# A helical minibinder on the strands of a thioesterase domain

The binder covers a surface of β-strands and adjoining loops on a thioesterase domain-containing protein from Erysipelotrichales. Hydrophobic side chains lie there among polar and charged ones, facing the two helices of a 66-residue minibinder.

Target sequence: MKQRLFEERLQYFLTQRMTDEGTINAMMDMKLVSADYEDKTVILEFPVCTWQMNPAGSLHGGMIATALDITMGCIAYISSEAVFTPTIQMAVNFVGGVKQGDCLVVEGICDHDGSRMAQTRAVAKVKSSGKVVATAIGSYVMNTKK

Starting binder: SRASSSSRLSKREFLQRAKEQAAQLMAALEADADDDDDDGDFDAEALIEDLKDYQRYLDEALAAEQ

Backbone model:
């Protein structure tokens, strides 16, 4: 039952984000790679698009942070019964860059489901090389009201 | 040995960072708790109690990481 709910919430999350035209979540063009109920882990993939580049041709750090935030918010949401999971804290270490034409692969893990907050971490890698480009931790409020 | 070093992205390092960030969030929530803001979405006192449980979890998890 809990695993079925986790999977249903994952499908709802992905469908809602892809149909919210004009929002950054829709523009990021995320794809599901995998999710694991027992480990409370999700892996999302984000194609690196031209509009996300800085003038030097590297993926903007803000776009890496956005992908991390979406992925941690996703695992917080699908691991809970919350209506939505707004960010209350996120800390990011940027340790590498991503070139145009590649993909960012982000693994998010929910380490702790509290009564009101989910505590998460994430690692972002370049798809082609597996090189780590960022790590993050984040806290997400589990709101039960719209 | 190359790149297999777990010290850079190890679970222990994530837990240490989480402990530092939880302390900073606790301080921020404690400062906000004095403002009598009862919006309900960010009830600081309820979040503080939950965060204390997380801090206990982090201490236990760090102790388990030899």
């Amino acid at each position: 039952m809990k695993q079925r709910l986790f999977e249903e919430r994952l499908q709802y999350f992905l469908t809602q984000r892809m149909t919210d035209e004009g929002t950054i979540n829709a523009m990021m063009d995320m794809k599901l790679v995998s999710a694991d109920y027992e480990d409370k882990t999700v892996i999302l993939e984000f194609p690196v698009c031209t509009w996300q580049m800085n003038p030097a041709g590297s993926l903007h750090g803000g776009m890496i942070a956005t992908a991390l935030d979406i992925t941690m918010g996703c695992i917080a949401y699908i691991s809970s019964e919350a209506v939505f999971t707004p960010t209350i804290q996120m800390a990011v270490n940027f340790v590498g860059g991503v070139k145009q034409g590649d993909c960012l692969v982000v693994e998010g893990i929910c380490d702790h489901d509290g009564s009101r907050m989910a505590q998460t971490r994430a690692v972002a890698k370049v798809k082609s090389s597996g090189k780590v480009v960022a790590t993050a931790i984040g806290s997400y409020v589990m709101n039960t009201k719209k | 040995s190359r790149a297999s070093s777990s010290s850079r992205l190890s679970k222990r390092e994530f837990l240490q960072r989480a402990k530092e960030q939880a302390a900073q969030l606790m301080a921020a929530l404690e400062a906000d708790a004095d403002d009598d803001d009862d919006d309900g979405d960010f009830d600081a006192e309820a979040l503080i109690e939950d965060l204390k449980d997380y801090q206990r979890y982090l201490d236990e998890a760090l102790a388990a990481e030899q």

All structures and effects on binding described here are computed with a model, and none is measured. Each candidate is made from the best design so far and compared with it.

## The two helices against the strands

The first candidate makes the change F14->W in helix 1, where phenylalanine rests on target R121, V123, T135 and I137. The prediction marks it as strongly affinity-enhancing. Tryptophan touches the same residues, and its larger ring probably covers this patch more fully, although binder Q21 loses a hydrogen bond to target Q89 and its contact with target I137. W14 is carried forward.

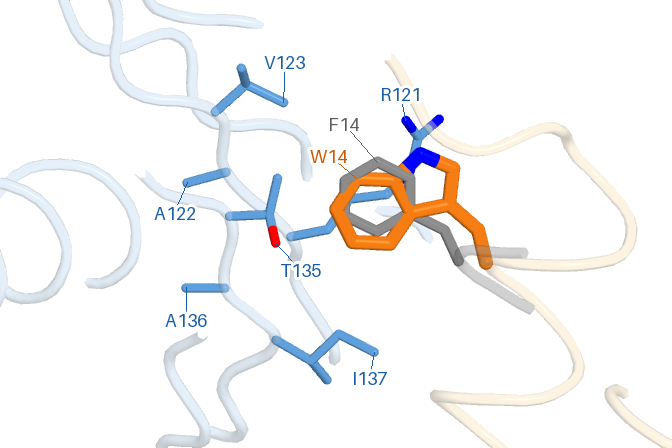
F14->W beside target R121, V123, T135 and I137, with the old side chain gray, the new one orange and target residues blue. The close-ups each come from a single predicted structure, whose polar contacts are dashed; only those that persist from model to model count as bonds in the text.

The next candidate combines R8->E, R17->A and L25->K. Binder R8, in a loop, forms a salt bridge with target E107 near K125. In helix 1, R17 hydrogen-bonds to target T135 and touches I137, while L25 lies against target I88 and Q89. The model expects binding to fall sharply and finds no reliable placement for the binder. Lost polar contacts or a charge beside target I88 could be responsible.

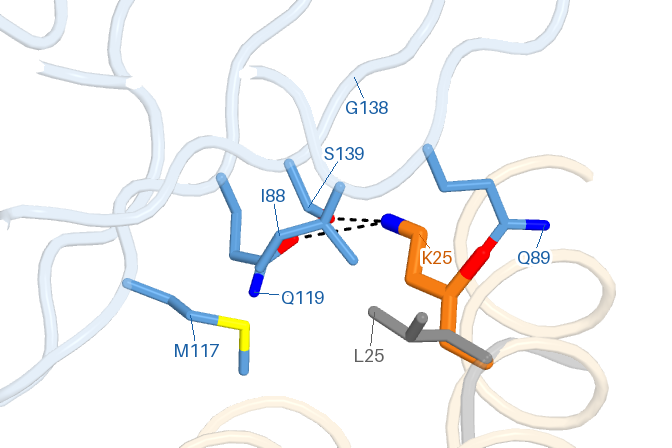
L25->K near target I88, Q89 and M117.

Q21->N, A46->V and Y54->H span both helices. Binder Q21 has a backbone hydrogen bond to target Q89 and touches A91; in helix 2, A46 meets target R116, and Y54 meets target H112 and Q119. What these changes produce is much weaker predicted binding. No dependable complex emerges, so the contacts cannot identify the cause.

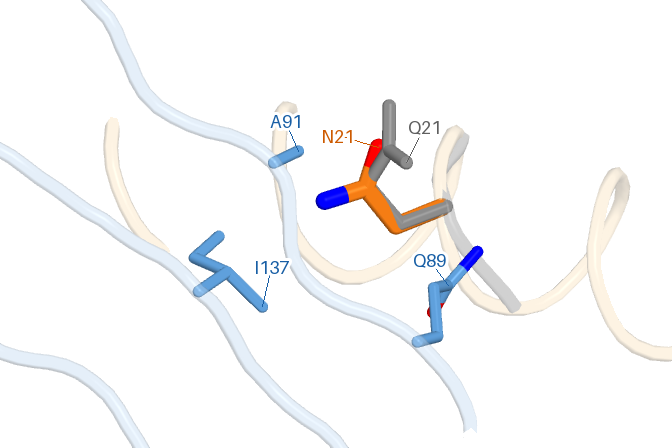
Q21->N near target Q89, A91 and I137.

R17->L alone replaces the arginine that bonds to target T135 and touches I137. This candidate's predicted affinity is lower than that of the best design so far. Leucine still meets target I137, but its side chain cannot form the hydrogen bond, which probably explains the loss.

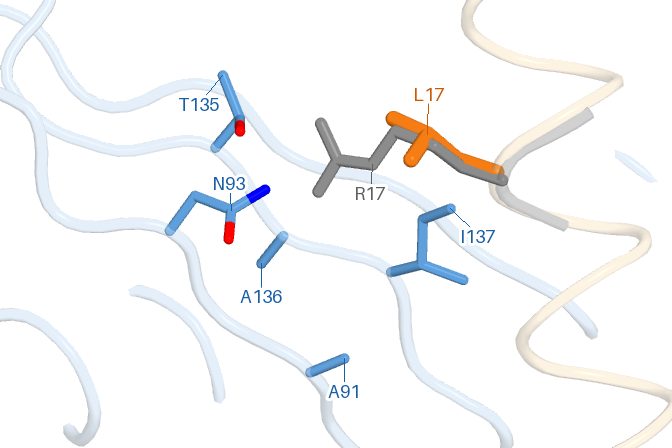
R17->L near target N93, T135 and I137.

Q21->A shortens the residue that touches target A91 and bonds through the backbone to target Q89. The prediction classes it as roughly affinity-neutral, and it is not adopted here. Alanine keeps the backbone bond and trades target A91 for I137, suggesting that the glutamine side chain contributes little.

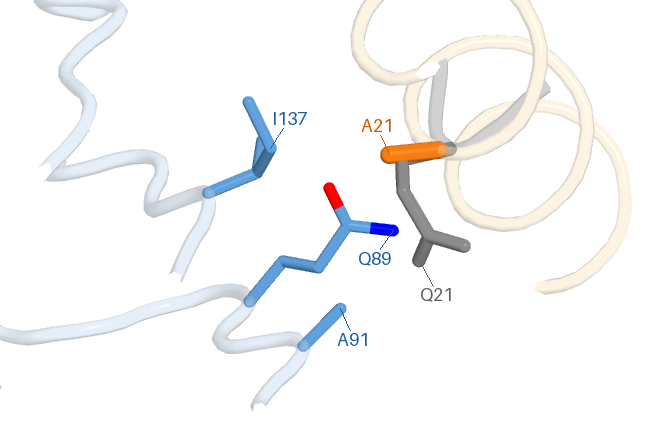
Q21->A near target Q89, A91 and I137.

## Around the target's I88

L25->F, L29->M and L47->F alter a hydrophobic region. Binder L25 contacts target I88 and Q89, L29 grazes target I88, and L47 in helix 2 rests on target M117 and V141. The model expects binding to fall steeply. F25 now also reaches target M117, and F47 adds target I88 and R116, while M29 has no lasting contact. However, binder Q21 exchanges its backbone bond for other contacts with target Q89, and binder L51 leaves target M117. The bulky rings may crowd their neighbors out of position.

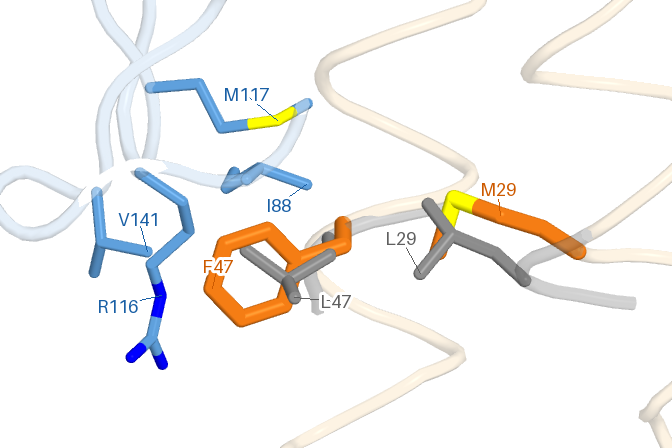
L47->F and L29->M with target I88, R116, M117 and V141.

L25->I changes only the branching of the side chain against target I88 and Q89. What it produces in the model is far weaker binding, with no trustworthy bound arrangement. Since size and hydrophobicity are preserved, shape is the likely cause: branching next to the backbone may suit neither the helix nor this surface.

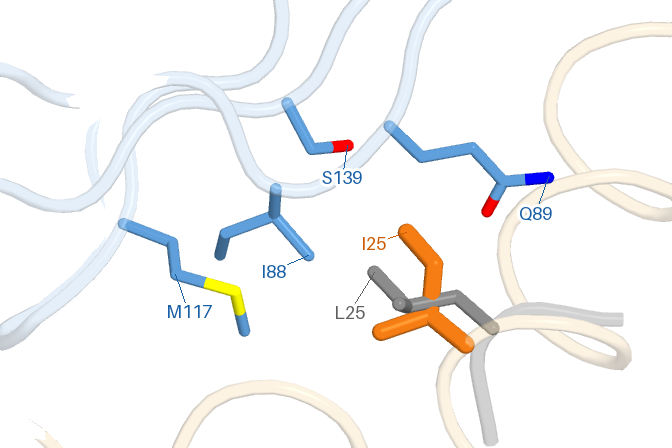
L25->I near target I88, Q89, M117 and S139.

## The binder's loops and helix 2

Q21->A returns alongside F42->L and Y57->W. Binder Q21 contacts target Q89 and A91, loop residue F42 has no persistent target partner, and Y57 in helix 2 leans on target H112. The prediction marks the combination as affinity-enhancing, and all three changes are carried forward. A21 keeps the backbone bond and meets target I137, L42 brushes target I88, and W57 stays on target H112. As Q21->A alone is about neutral, the gain probably involves L42 or W57, though neither is isolated.

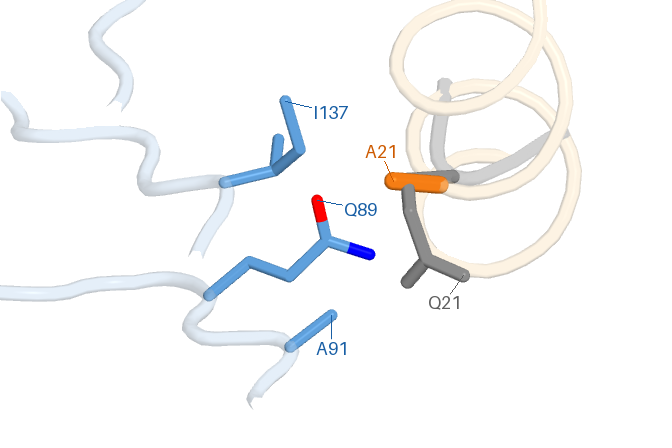
Q21->A beside target Q89, A91 and I137.

The next candidate carries S7->R, G40->P and Y54->F. In the binder's loops, S7 lightly contacts target K125 and V132, and G40 skims target K145; Y54 lies against target H112 and Q119. Modelled affinity is much lower than for the best design so far. Neither R7 nor P40 holds a target contact, while F54 keeps the tyrosine's partners. Rigid proline may forbid a loop shape that glycine allows, but this candidate cannot separate the causes.

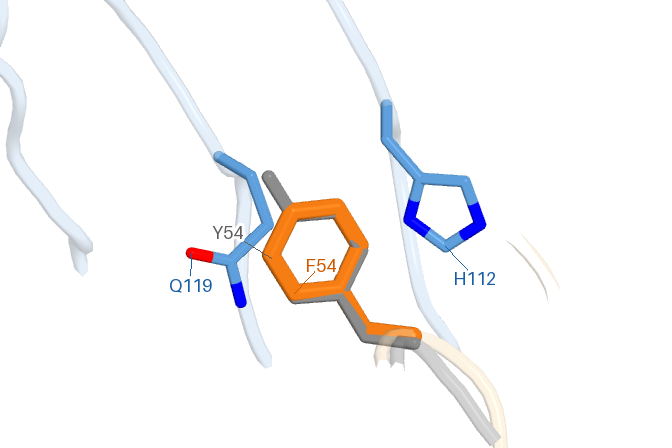
Y54->F beside target H112 and Q119.

D41->E lengthens a binder loop residue that forms a salt bridge with target K145. The model expects binding to hold at about the same level, and D41 stays. Glutamate makes no regular contact with the target, so the bridge seems to be worth little, as is common for charge pairs in flexible loops.

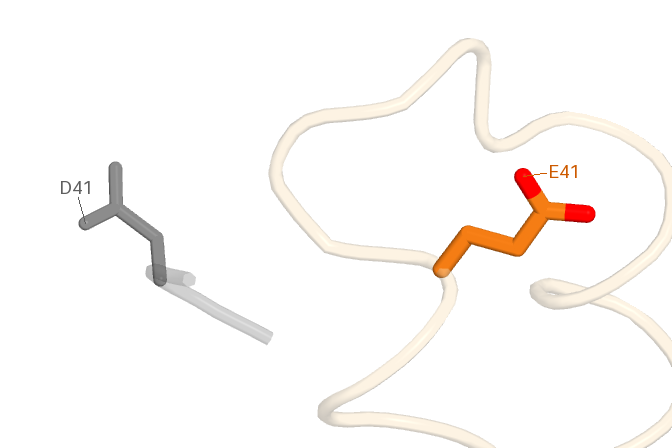
D41->E, with the old binder laid onto the new pose and no target residue close enough to be drawn.

D50->S shortens a helix 2 residue that nestles against target G114 through M117, hydrogen-bonding to the backbone of S115, R116 and M117 and to the S115 side chain. What this produces is much weaker predicted binding. Serine retains backbone bonds to target R116 and M117 but loses G114 and S115. A small hydroxyl apparently cannot replace a carboxylate that spans the loop.

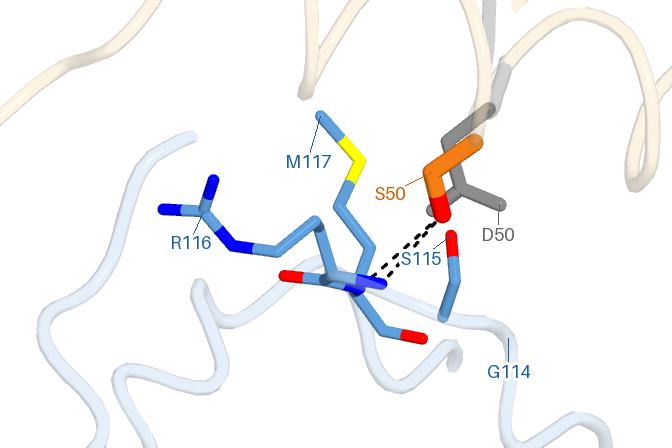
D50->S at target G114, S115, R116 and M117.

## The strands around the target's R121 and I137

A18->Y and A28->R in helix 1 come together with Y54->F. Binder A18 only grazes target I137, A28 has no stable target contact, and Y54 meets target H112 and Q119. Computed affinity is far higher than for the best design so far, and all three changes are kept. Y18 fits against target D111, Q119, T120 and I137, hydrogen-bonding to D111 and to the backbone of T120 and R121. R28 bonds to the backbone of target I88, and F54 keeps the existing contacts. The tyrosine plausibly fills unused space, though the gain belongs to the combination.

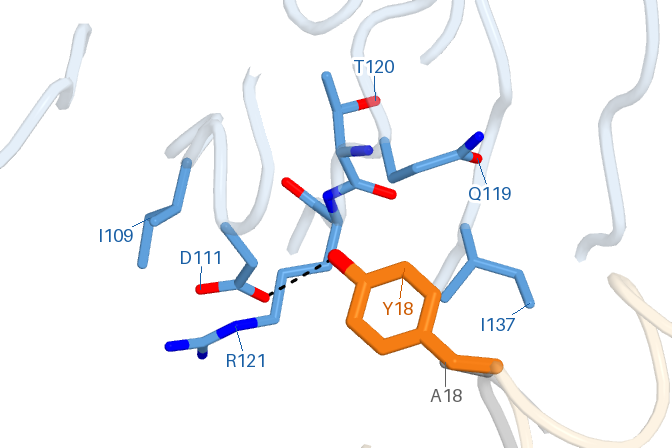
A18->Y among target D111, Q119, T120, R121 and I137.

L9->V, W14->E and R17->Y all border target T135. Binder loop residue L9 brushes it, R17 hydrogen-bonds to it, and W14 covers it along with target R121, V123 and I137. The prediction classes the set as strongly affinity-reducing. The binder shifts: E14 forms a salt bridge with target R121, Y17 lies on target A91 and I137, V9 has no settled contact, and A21 leaves target I137. The new charge pair probably cannot repay the lost aromatic packing and hydrogen bond.

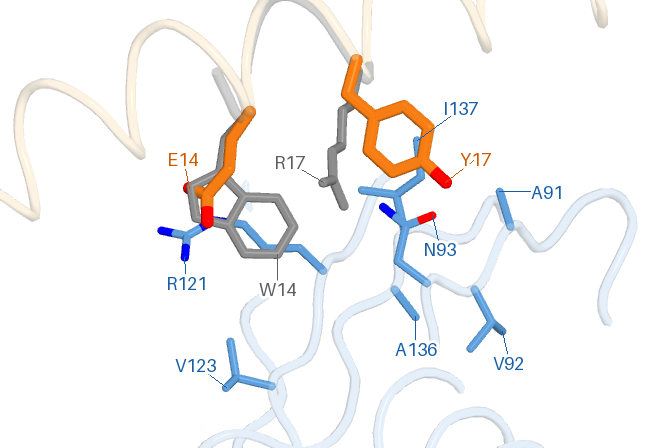
W14->E and R17->Y near target A91, R121, V123 and I137.

Y18->L replaces the tyrosine that bonds to target D111, T120 and R121 and touches Q119 and I137. The model expects binding to fall a long way. Leucine reaches only target I137. This isolated change suggests that the site rewards tyrosine's reach and hydroxyl, and that hydrophobicity alone is insufficient.

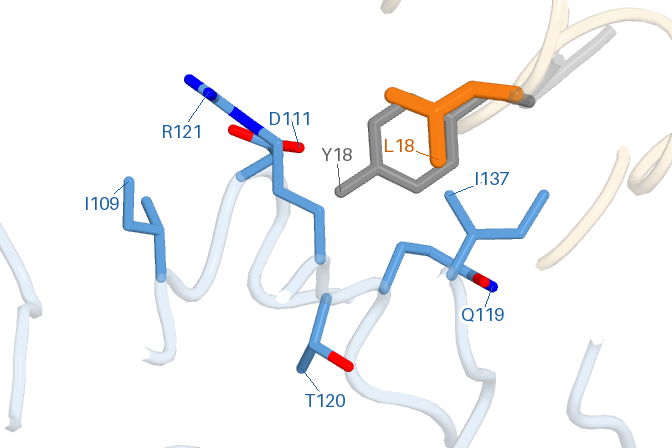
Y18->L among target D111, Q119, T120, R121 and I137.

## The flanks of the site and the target's loops

A21->P, R28->K and L47->Y involve both helices. Binder A21 contacts target Q89 and I137, R28 bonds to the backbone of target I88, and L47 touches target M117 and V141. What the changes produce is weaker predicted binding. P21 keeps the backbone bond but leaves target I137, K28 loses the arginine's bond, and Y47 trades target V141 for I88 and R116. Binder Y18 also loses its bond to target R121. Proline may distort helix 1, although any of the three could contribute.

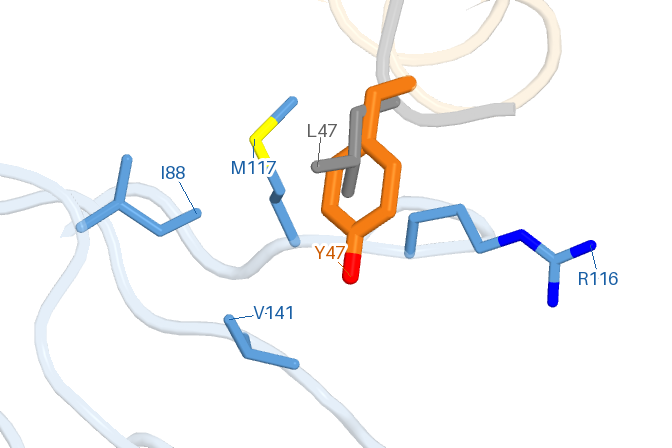
L47->Y near target I88, R116, M117 and V141.

S7->R now appears alone, at a loop position touching target V132. Predicted affinity is similar to that of the best design so far, and serine stays. Arginine adds contact with target V95 without evident benefit. With F54 also tolerated, G40->P becomes the likeliest cause of the earlier loss involving these changes.

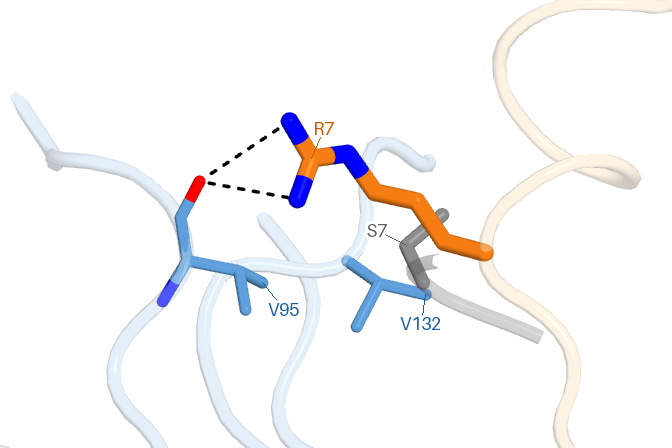
S7->R beside target V95 and V132.

L25->R, A46->D and D50->Y replace binder residues that contact, respectively, target I88, target R116 and the target stretch from G114 to M117. The prediction marks them as strongly affinity-reducing. D46 gains a salt bridge with target R116, and Y50 bonds to target H112, Q119 and the M117 backbone but loses S115. R25 only skims target I88 and Q89, while binder A21 loses target Q89 and I137, and binder L47 loses target V141. The new polar contacts seem to come at the cost of seating the helices.

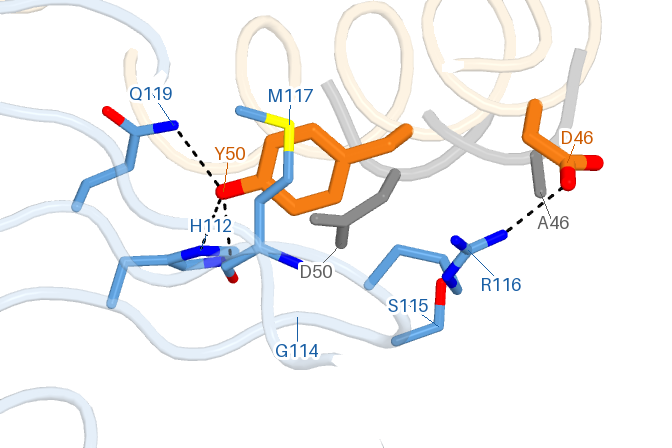
D50->Y and A46->D near target H112, S115, R116, M117 and Q119.

## The interface as a whole

The best design overall carries F14->W, A18->Y, Q21->A, A28->R, F42->L, Y54->F and Y57->W. It is predicted to bind far better than the starting binder, and its interface is modelled with confidence.

Final binder: SRASSSSRLSKREWLQRYKEAAAQLMARLEADADDDDDDGDLDAEALIEDLKDFQRWLDEALAAEQ

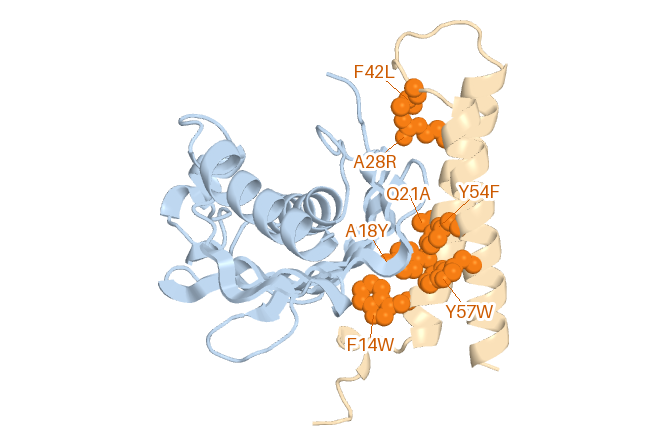
The final complex, with the target pale blue, the binder pale orange and the side chains that differ from the start as orange spheres.

Single changes show most clearly what the predictions favor. On helix 1, they favor tryptophan at 14 over the target's V123 and I137, a hydrogen-bonding arginine at 17 for target T135, tyrosine at 18 reaching target D111 and nearby backbone, and leucine at 25 against target I88. On helix 2, they favor aspartate at 50 to hold the backbone of the target's S115 loop.

Combined changes give less certain support to arginine at binder position 28, leucines at 42 and 47, and aromatic rings at 54 and 57 beside target H112. Alanine suffices at 21, and loop positions 7 and 41 tolerate the replacements tried. The predictions argue against isoleucine at 25 and serine at 50 and, more tentatively, against charge at 14 or 25, bulky rings at 25, 47 or 50, and proline at 21 or 40. Added contacts are not expected to improve binding when they displace the packing and backbone hydrogen bonds already in place.